The target was the twitching motility protein PilT from Spirochaetota, possibly just one domain of it: MNILLDTHIALWSLVDDSRLDKKARTMIEREDNRIFWSVASMWEVAIKHSLKPDRIPLSGAEFLHYCEQAGYECLPIRERHVMALESLPLIHADPFDRILVSQALAEAMVLLTHDTILSGYGEPVVVV

The starting design was an 82-residue minibinder: SGLKDPADKFLAEKILKEMKKAIENDDDELFDKLDKEIEELIKKNGGKDGKKEKKVWRRLEVIYKIKKHLRKRKRKKRKKRQ

The predicted pose of the binder on its target:
Amino acid sequence: MNILLDTHIALWSLVDDSRLDKKARTMIEREDNRIFWSVASMWEVAIKHSLKPDRIPLSGAEFLHYCEQAGYECLPIRERHVMALESLPLIHADPFDRILVSQALAEAMVLLTHDTILSGYGEPVVVV
Amino acid sequence: SGLKDPADKFLAEKILKEMKKAIENDDDELFDKLDKEIEELIKKNGGKDGKKEKKVWRRLEVIYKIKKHLRKRKRKKRKKRQ
């Protein structure tokens, strides 16, 4: 199974945060699952670290480095992801969440998230 | 020493660098030794809100947690392949 982590799930996975439940841990740790992180999440981390380093203590470069060390695969942003974004229903306004959903749809991945609002996008979204 | 906080930061950073090498070399004995040392430094220096030095220790704790988790996963993969 190809799994795209949202930004919070990726960060929680890197630090083994207790907010990451057992089902999510099992999905991320299964050897037959391919775990992806998006350049969009790196972008979000870089912005938030630059603005409020207290709240997001990793830089974007560190996020990239530790994702690679964890064996997570990079998902670049492609033209087809942006095209899919324009077809998304307007459920909420967070641009980072919206591009992640678009990438999951375009790439036939499961998007793993803690945000229950994202369940409104349907099948690519698994809320944990 | 009476200037424990600045010396403790330097020592913690050194330990985290050595933990990276221990993970790379699959050196579990060295990692376990370093793990005890860094955990003590973090406990000694953590837990207070609103100070710049405490924010630095929060970042060091995040890096420590990441290295601990990476070692755990790498060790689990080694056991599966044996």

The site combined a hydrophobic patch, formed by target L14, V15, P57, L58 and Y66, with acidic residues such as D16, D54 and E62. The binder laid its third helix across this surface, with V62 and I66 on the patch. Toward one end, binder K55 and R59 formed salt bridges, and toward the other, H69 and R73 hydrogen-bonded to the target's backbone.

All structures and binding effects here were computed, not measured. Each trial was compared with its parent, the best design up to that point.

## Trial 1: K80V

Think of K80V as a neutral mutation for predicted binding. Binder K80, near the end of helix 3, only grazed target E31, and valine made no lasting contact. There was apparently little to lose, and the parent stayed.

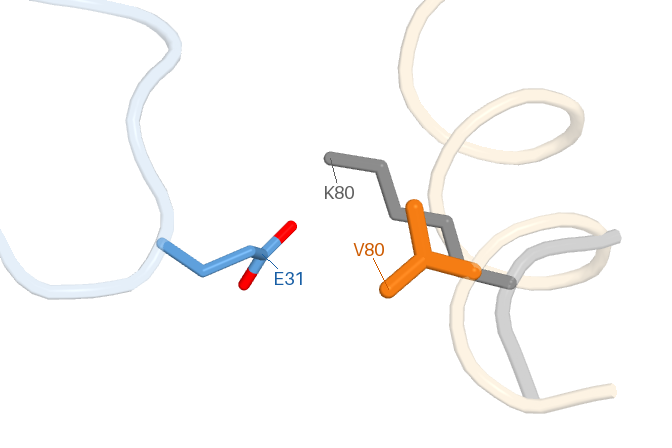
K80V beside target E31, with the old side chain in gray, the new one in orange and target residues in blue. Dashes in these pictures mark polar contacts in a single prediction; the text counts only contacts that most of the models share.

## Trial 2: R59E

With R59E, the complex was predicted to form far less readily. Binder R59 had made a salt bridge with target E62 and a hydrogen bond to the backbone of P57. The variant could not be placed reliably, but a negative charge facing E62 would plausibly turn attraction into repulsion.

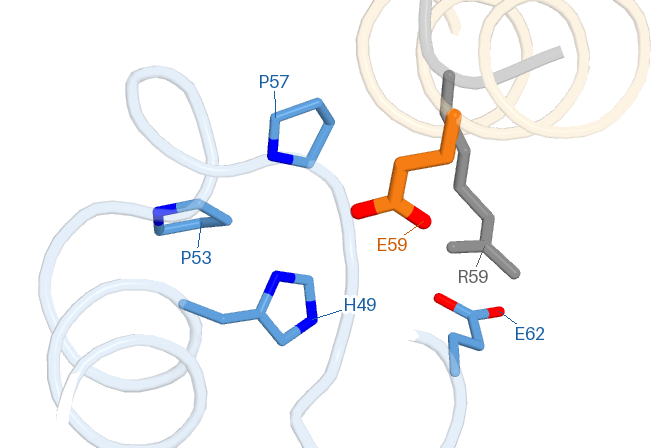
R59E among target H49, P53, P57 and E62.

## Trial 3: K55F and L70F

The K55F and L70F variant was on par with the parent in computed binding. Binder F55 gave up the salt bridge to target D54 and rested against P53. F70 kept leucine's contacts with target Q69 and A70 and also reached Y66. The new aromatic contacts brought no net benefit, so neither mutation was kept.

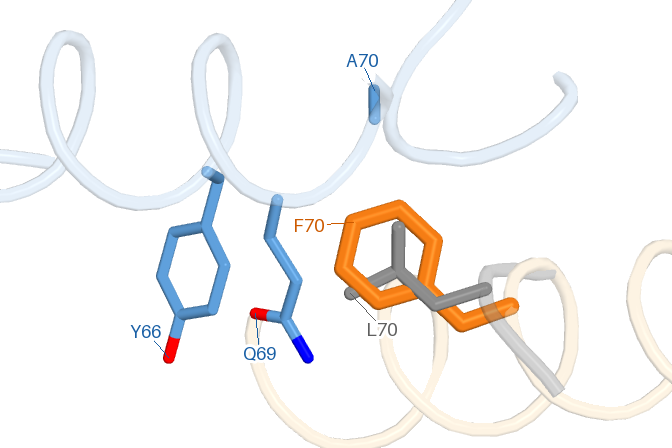
L70F with target Y66, Q69 and A70.

## Trial 4: R59K, I63K, L70Y and K76S

Think of R59K, I63K, L70Y and K76S together as a downgrade to predicted binding. In the parent, R59 paired with target E62 and L70 lay against Q69 and A70, while binder I63 and K76 skimmed target Y66 and E29, respectively. The variant had no trustworthy placement, and the loss could not be traced to any one mutation.

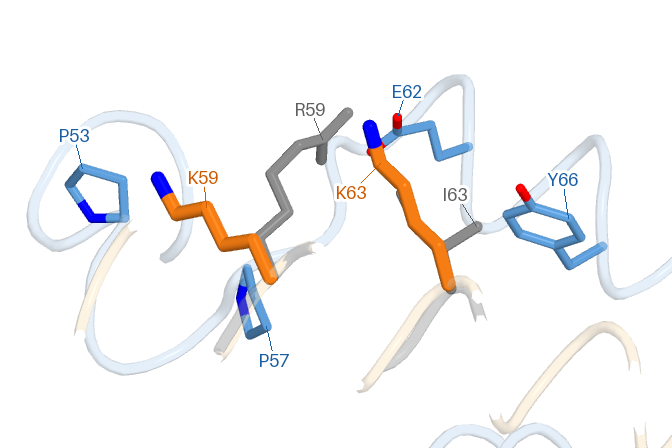
R59K and I63K, overlaid on the parent's pose, near target P53, P57, E62 and Y66.

## Trial 5: I66R and R81Y

When the binder took on I66R and R81Y, the complex was expected to form less readily. Binder I66 had nestled among target L14, V15, L58 and Y66, whereas R81 had no stable partner. Forcing a charge into that hydrophobic patch was the likelier problem, although the mutations came together and the variant's pose was uncertain.

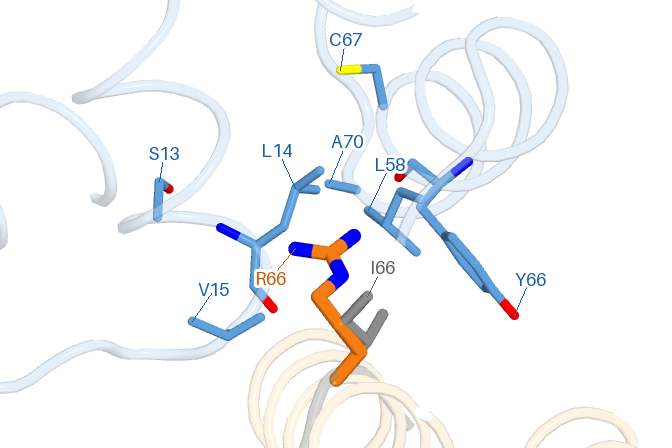
I66R, overlaid on the parent's pose, among target residues including L14, V15, L58 and Y66.

## Trial 6: R81H

For the R81H variant, modelled binding about matched the parent's. Neither arginine nor histidine held a contact with the target from this spot at the binder's tip. The starting design remained the parent.

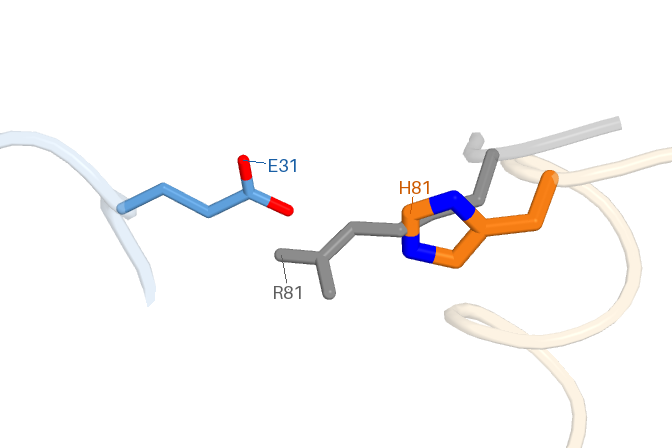
R81H with target E31.

## Trial 7: V62T and H69N

Think of V62T with H69N as a large upgrade to predicted binding. Binder T62 sat against target P57 and L58, as valine had. N69 kept histidine's contact with target D16 and its hydrogen bond to the S13 backbone, and added one to the backbone of L14. Asparagine's compact amide may have suited this stretch of main chain better than a ring.

Nearby, binder I63 settled against target Y66, K72 formed a salt bridge with target D16, and R73 moved its backbone hydrogen bond from target A70 to S13. This trial could not divide the credit between the mutations, and both went into the new parent.

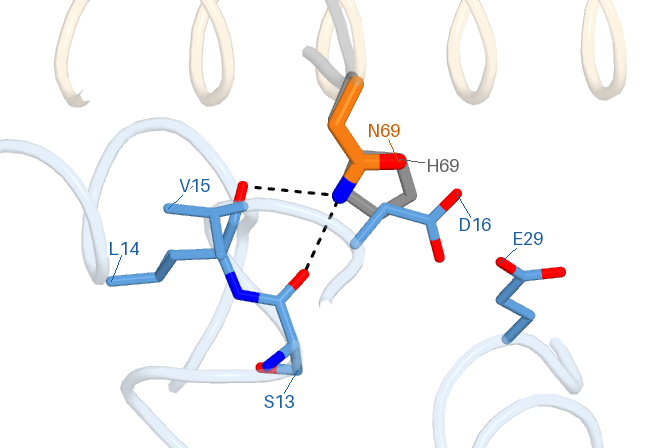
H69N with target S13, L14, V15, D16 and E29.

## Trial 8: R71T

After R71T, the complex was predicted to form far less readily. Neither residue at binder position 71 made a steady contact with the target, so direct contacts did not explain this. Elsewhere, binder I63 lost target Y66 and R73 lost a salt bridge to target E29. Threonine is a poorer helix former than arginine and may have disturbed the helix that carried them.

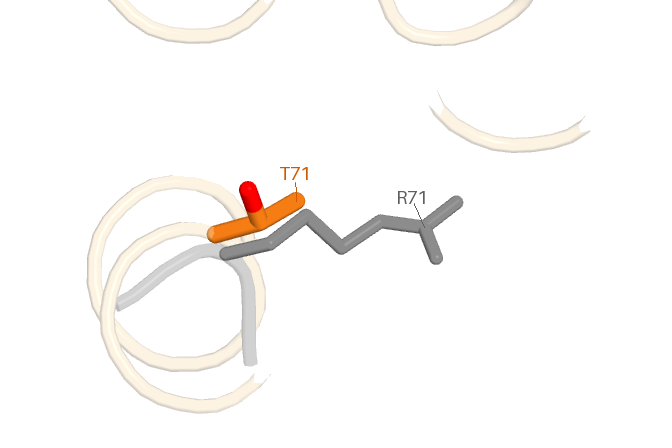
R71T, with no target residue close enough to be drawn.

## Trial 9: K20E, K55R, I63L and K65L

The variant carrying K20E, K55R, I63L and K65L had weaker computed binding than the parent. E20, in binder helix 1, hydrogen-bonded to target H65, and R55 added a salt bridge to target D54. The new leucines preserved contacts with target Y66 and V15, and binder K67 gained a hydrogen bond to Y66. However, binder R73 lost its salt bridge to target E29, which may have outweighed the gains.

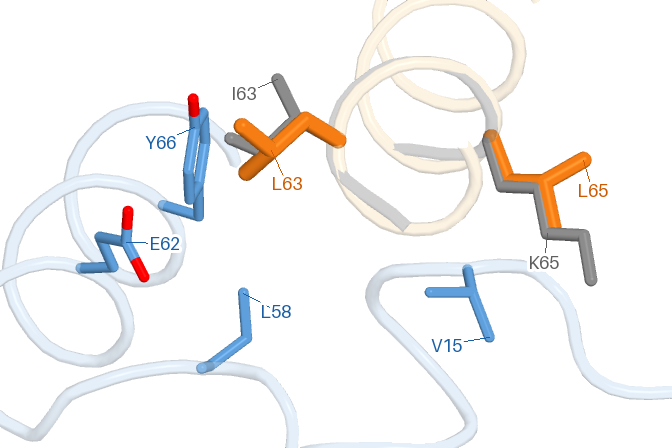
I63L and K65L with target V15, L58, E62 and Y66.

## Trial 10: K55R

Think of K55R alone as neutral for predicted binding. Arginine kept lysine's contact with target P53 and added a salt bridge to D54. Exposed charge pairs compete with water, which may be why this one bought nothing. The parent stayed, and the previous trial's loss now seemed to involve the other mutations.

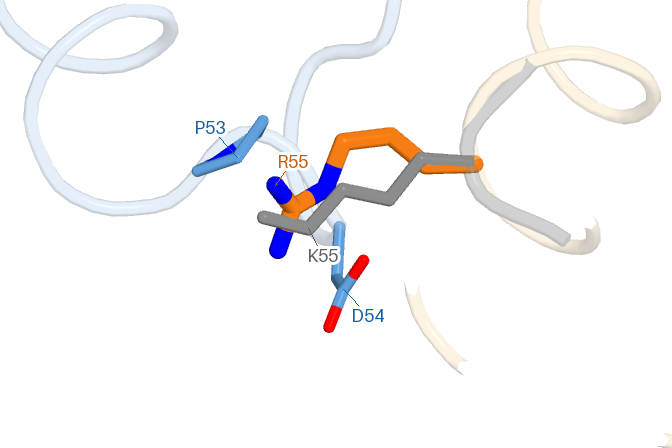
K55R beside target P53 and D54.

## Trial 11: T62V

With the reversion T62V, the modelled complex formed less readily. Valine still met target P57 and L58, but binder I63 lost its contact with target Y66. This isolated a contribution from threonine to the gain in trial 7. The two side chains are similar in size, so the hydroxyl may have affected how the helix sat, though it showed no hydrogen bond to the target.

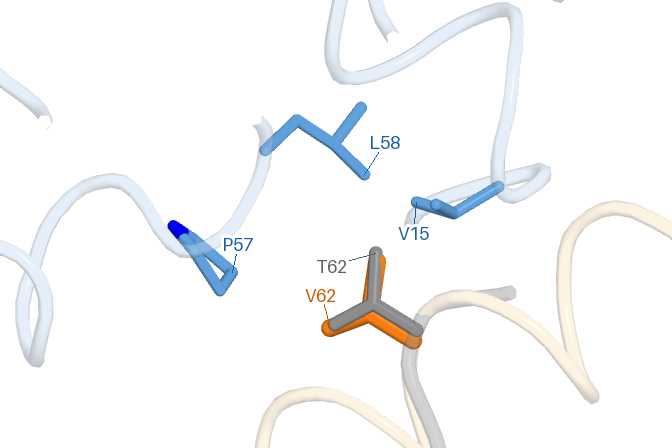
T62V with target V15, P57 and L58.

## Trial 12: T62I and I66L

The T62I and I66L variant was predicted to bind far more weakly than the parent. Both positions lost touch with target L58. Although some contacts appeared elsewhere, binder I63, L70 and R73 lost their links to target Y66, A70 and E29, respectively. Both new residues were hydrophobic, which suggested that the patch was selective about shape too.

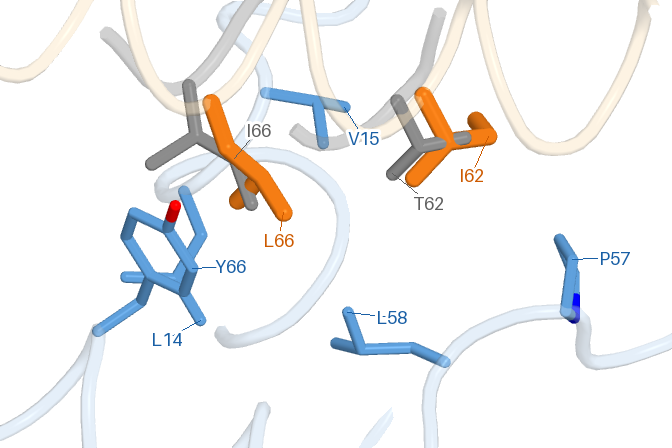
I66L and T62I with target L14, V15, P57, L58 and Y66.

## Trial 13: K55Q

Think of K55Q as an upgrade to computed binding. Glutamine leaned on target P53 just as lysine had, so the contacts offered no explanation. The result did suggest that a positive charge was unnecessary here, even beside target D54. This variant became the parent.

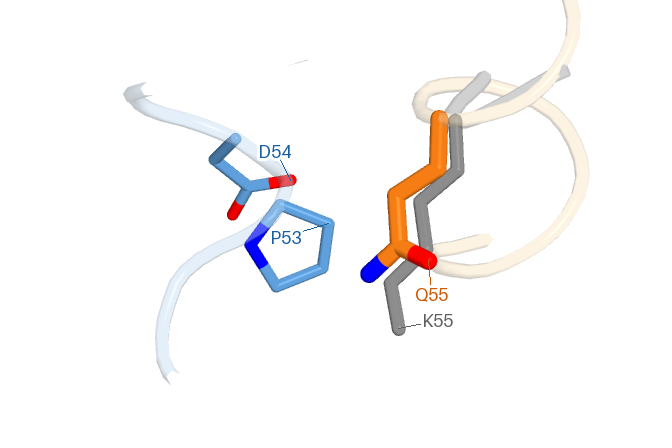
K55Q beside target P53 and D54.

## Trial 14: K67R

Once the binder carried K67R, the complex was expected to form less readily. Lysine had only brushed target Y66, and arginine brushed both Y66 and Q69, while binder L70 lost contact with target A70. The bulkier group may have nudged the neighboring packing without making a firm contact of its own.

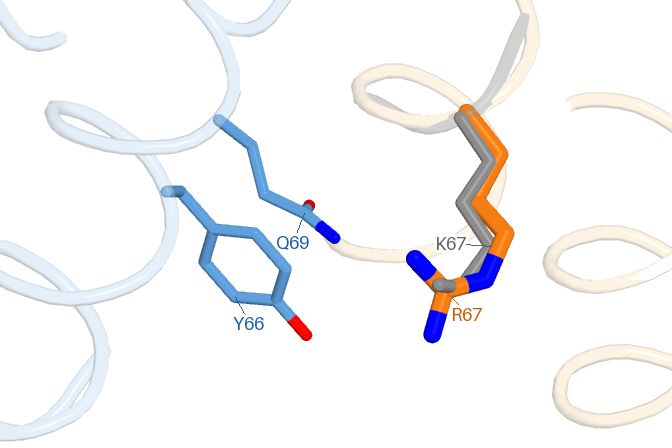
K67R near target Y66 and Q69.

## Trial 15: P6K, Q55I, R58I and R59H

For the variant combining P6K, Q55I, R58I and R59H, predicted binding was stronger than the parent's. Position 6, in binder helix 1, stayed out of the interface, and I55 kept the contact with target P53. I58 gave up arginine's hydrogen bond to the target D54 backbone but lay against both D54 and P57. H59 remained against target E62, with a hydrogen bond replacing the salt bridge.

The isoleucines plausibly suited the nonpolar proline rings of this target loop, but no mutation was tested alone. All four were carried forward.

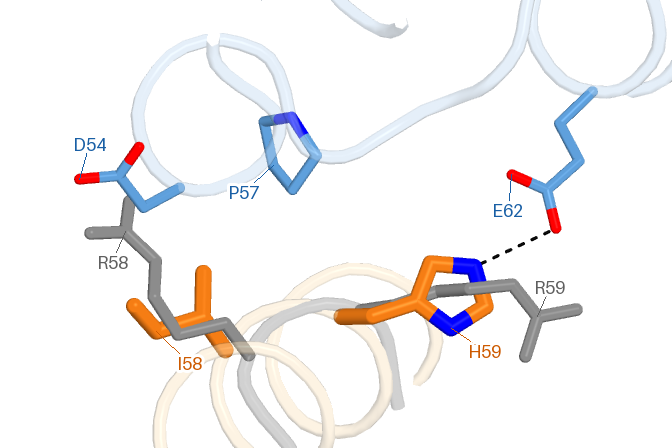
R58I and R59H with target D54, P57 and E62.

## Trial 16: K77P

Think of K77P as a downgrade to modelled binding. Lysine had made glancing contact with target E31, whereas proline met Q69. Binder R73 gained packing against target Y72 but lost its hydrogen bond to the S13 backbone, and K76 lost its salt bridge to target E29. Proline lacks the backbone NH that a helix relies on, so it probably distorted this end of helix 3.

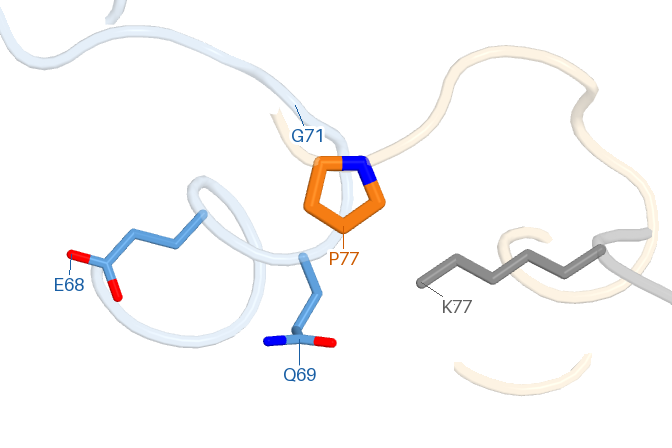
K77P, with the parent overlaid on the new pose, near target E68, Q69 and G71.

## Trial 17: K65S and R73K

Given K65S and R73K, the binder was predicted to form its complex less readily. S65 still touched target V15. Binder R73 had formed a salt bridge with target E29 and hydrogen bonds to Y72 and the S13 backbone, but lysine scarcely reached S13 and Y72. Losing arginine's broad guanidinium group, which can engage several partners at once, was the likelier cause, though it was not isolated.

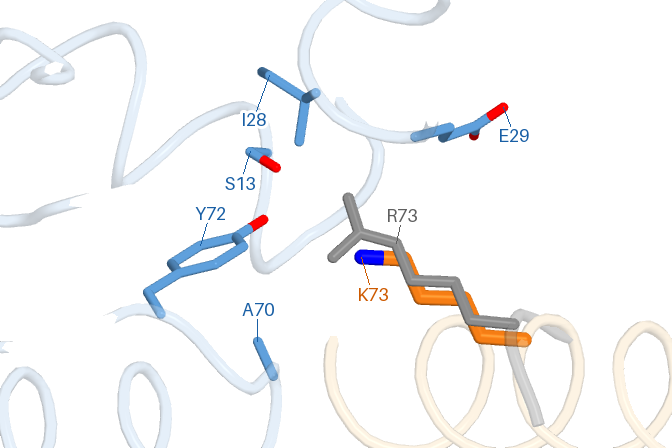
R73K among target S13, I28, E29, A70 and Y72.

## Trial 18: K54R and K80R

The K54R and K80R variant came out level with the parent in computed binding. Binder position 54 had no regular partner before or after, while R80 gained a salt bridge to target E31. This peripheral charge pair seemed to add little, and the parent was retained.

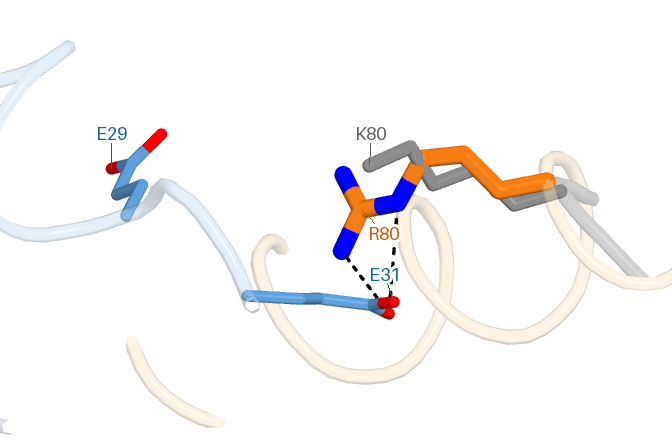
K80R near target E29 and E31.

## What this target wants from a binder

The best design came from trial 15 and was predicted to bind far better than the start, with a confidently modelled interface. Relative to the start, it carried P6K, K55I, R58I, R59H, V62T and H69N.

Its sequence was: SGLKDKADKFLAEKILKEMKKAIENDDDELFDKLDKEIEELIKKNGGKDGKKEKIVWIHLETIYKIKKNLRKRKRKKRKKRQ

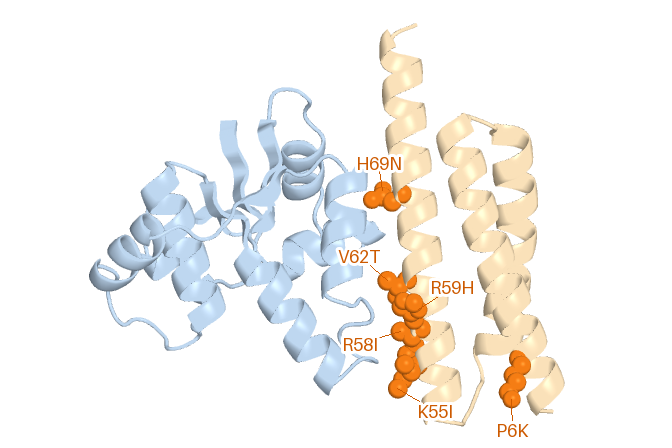
The whole final complex, with the target in pale blue, the binder in pale orange and side chains that differ from the start as orange spheres.

The predictions favored an interface carried by binder helix 3. At its center, I66 filled the patch of target L14, V15, L58 and Y66, while threonine did better than valine at position 62, against target P57 and L58. Binder K65 and L70 extended the packing to target V15, Q69 and A70.

On one side, the favored design used polar side chains: N69 for the backbone of target S13 and L14, and R73 for target S13, E29 and Y72. Binder K72 and K76 paired with target D16 and E29. On the other side, it placed isoleucines at 55 and 58 against the target's P53 to P57 loop, and a hydrogen-bonding partner for target E62 at 59.

The predictions argued against glutamate at binder position 59, arginine at 67, and the poor helix formers threonine at 71 and proline at 77. Variants that replaced I66 or R73 also fared worse, though always alongside another mutation. Extra salt bridges from positions 55 and 80 brought no predicted gain, so preserving the central fit appeared to matter more than adding charge pairs at the edges.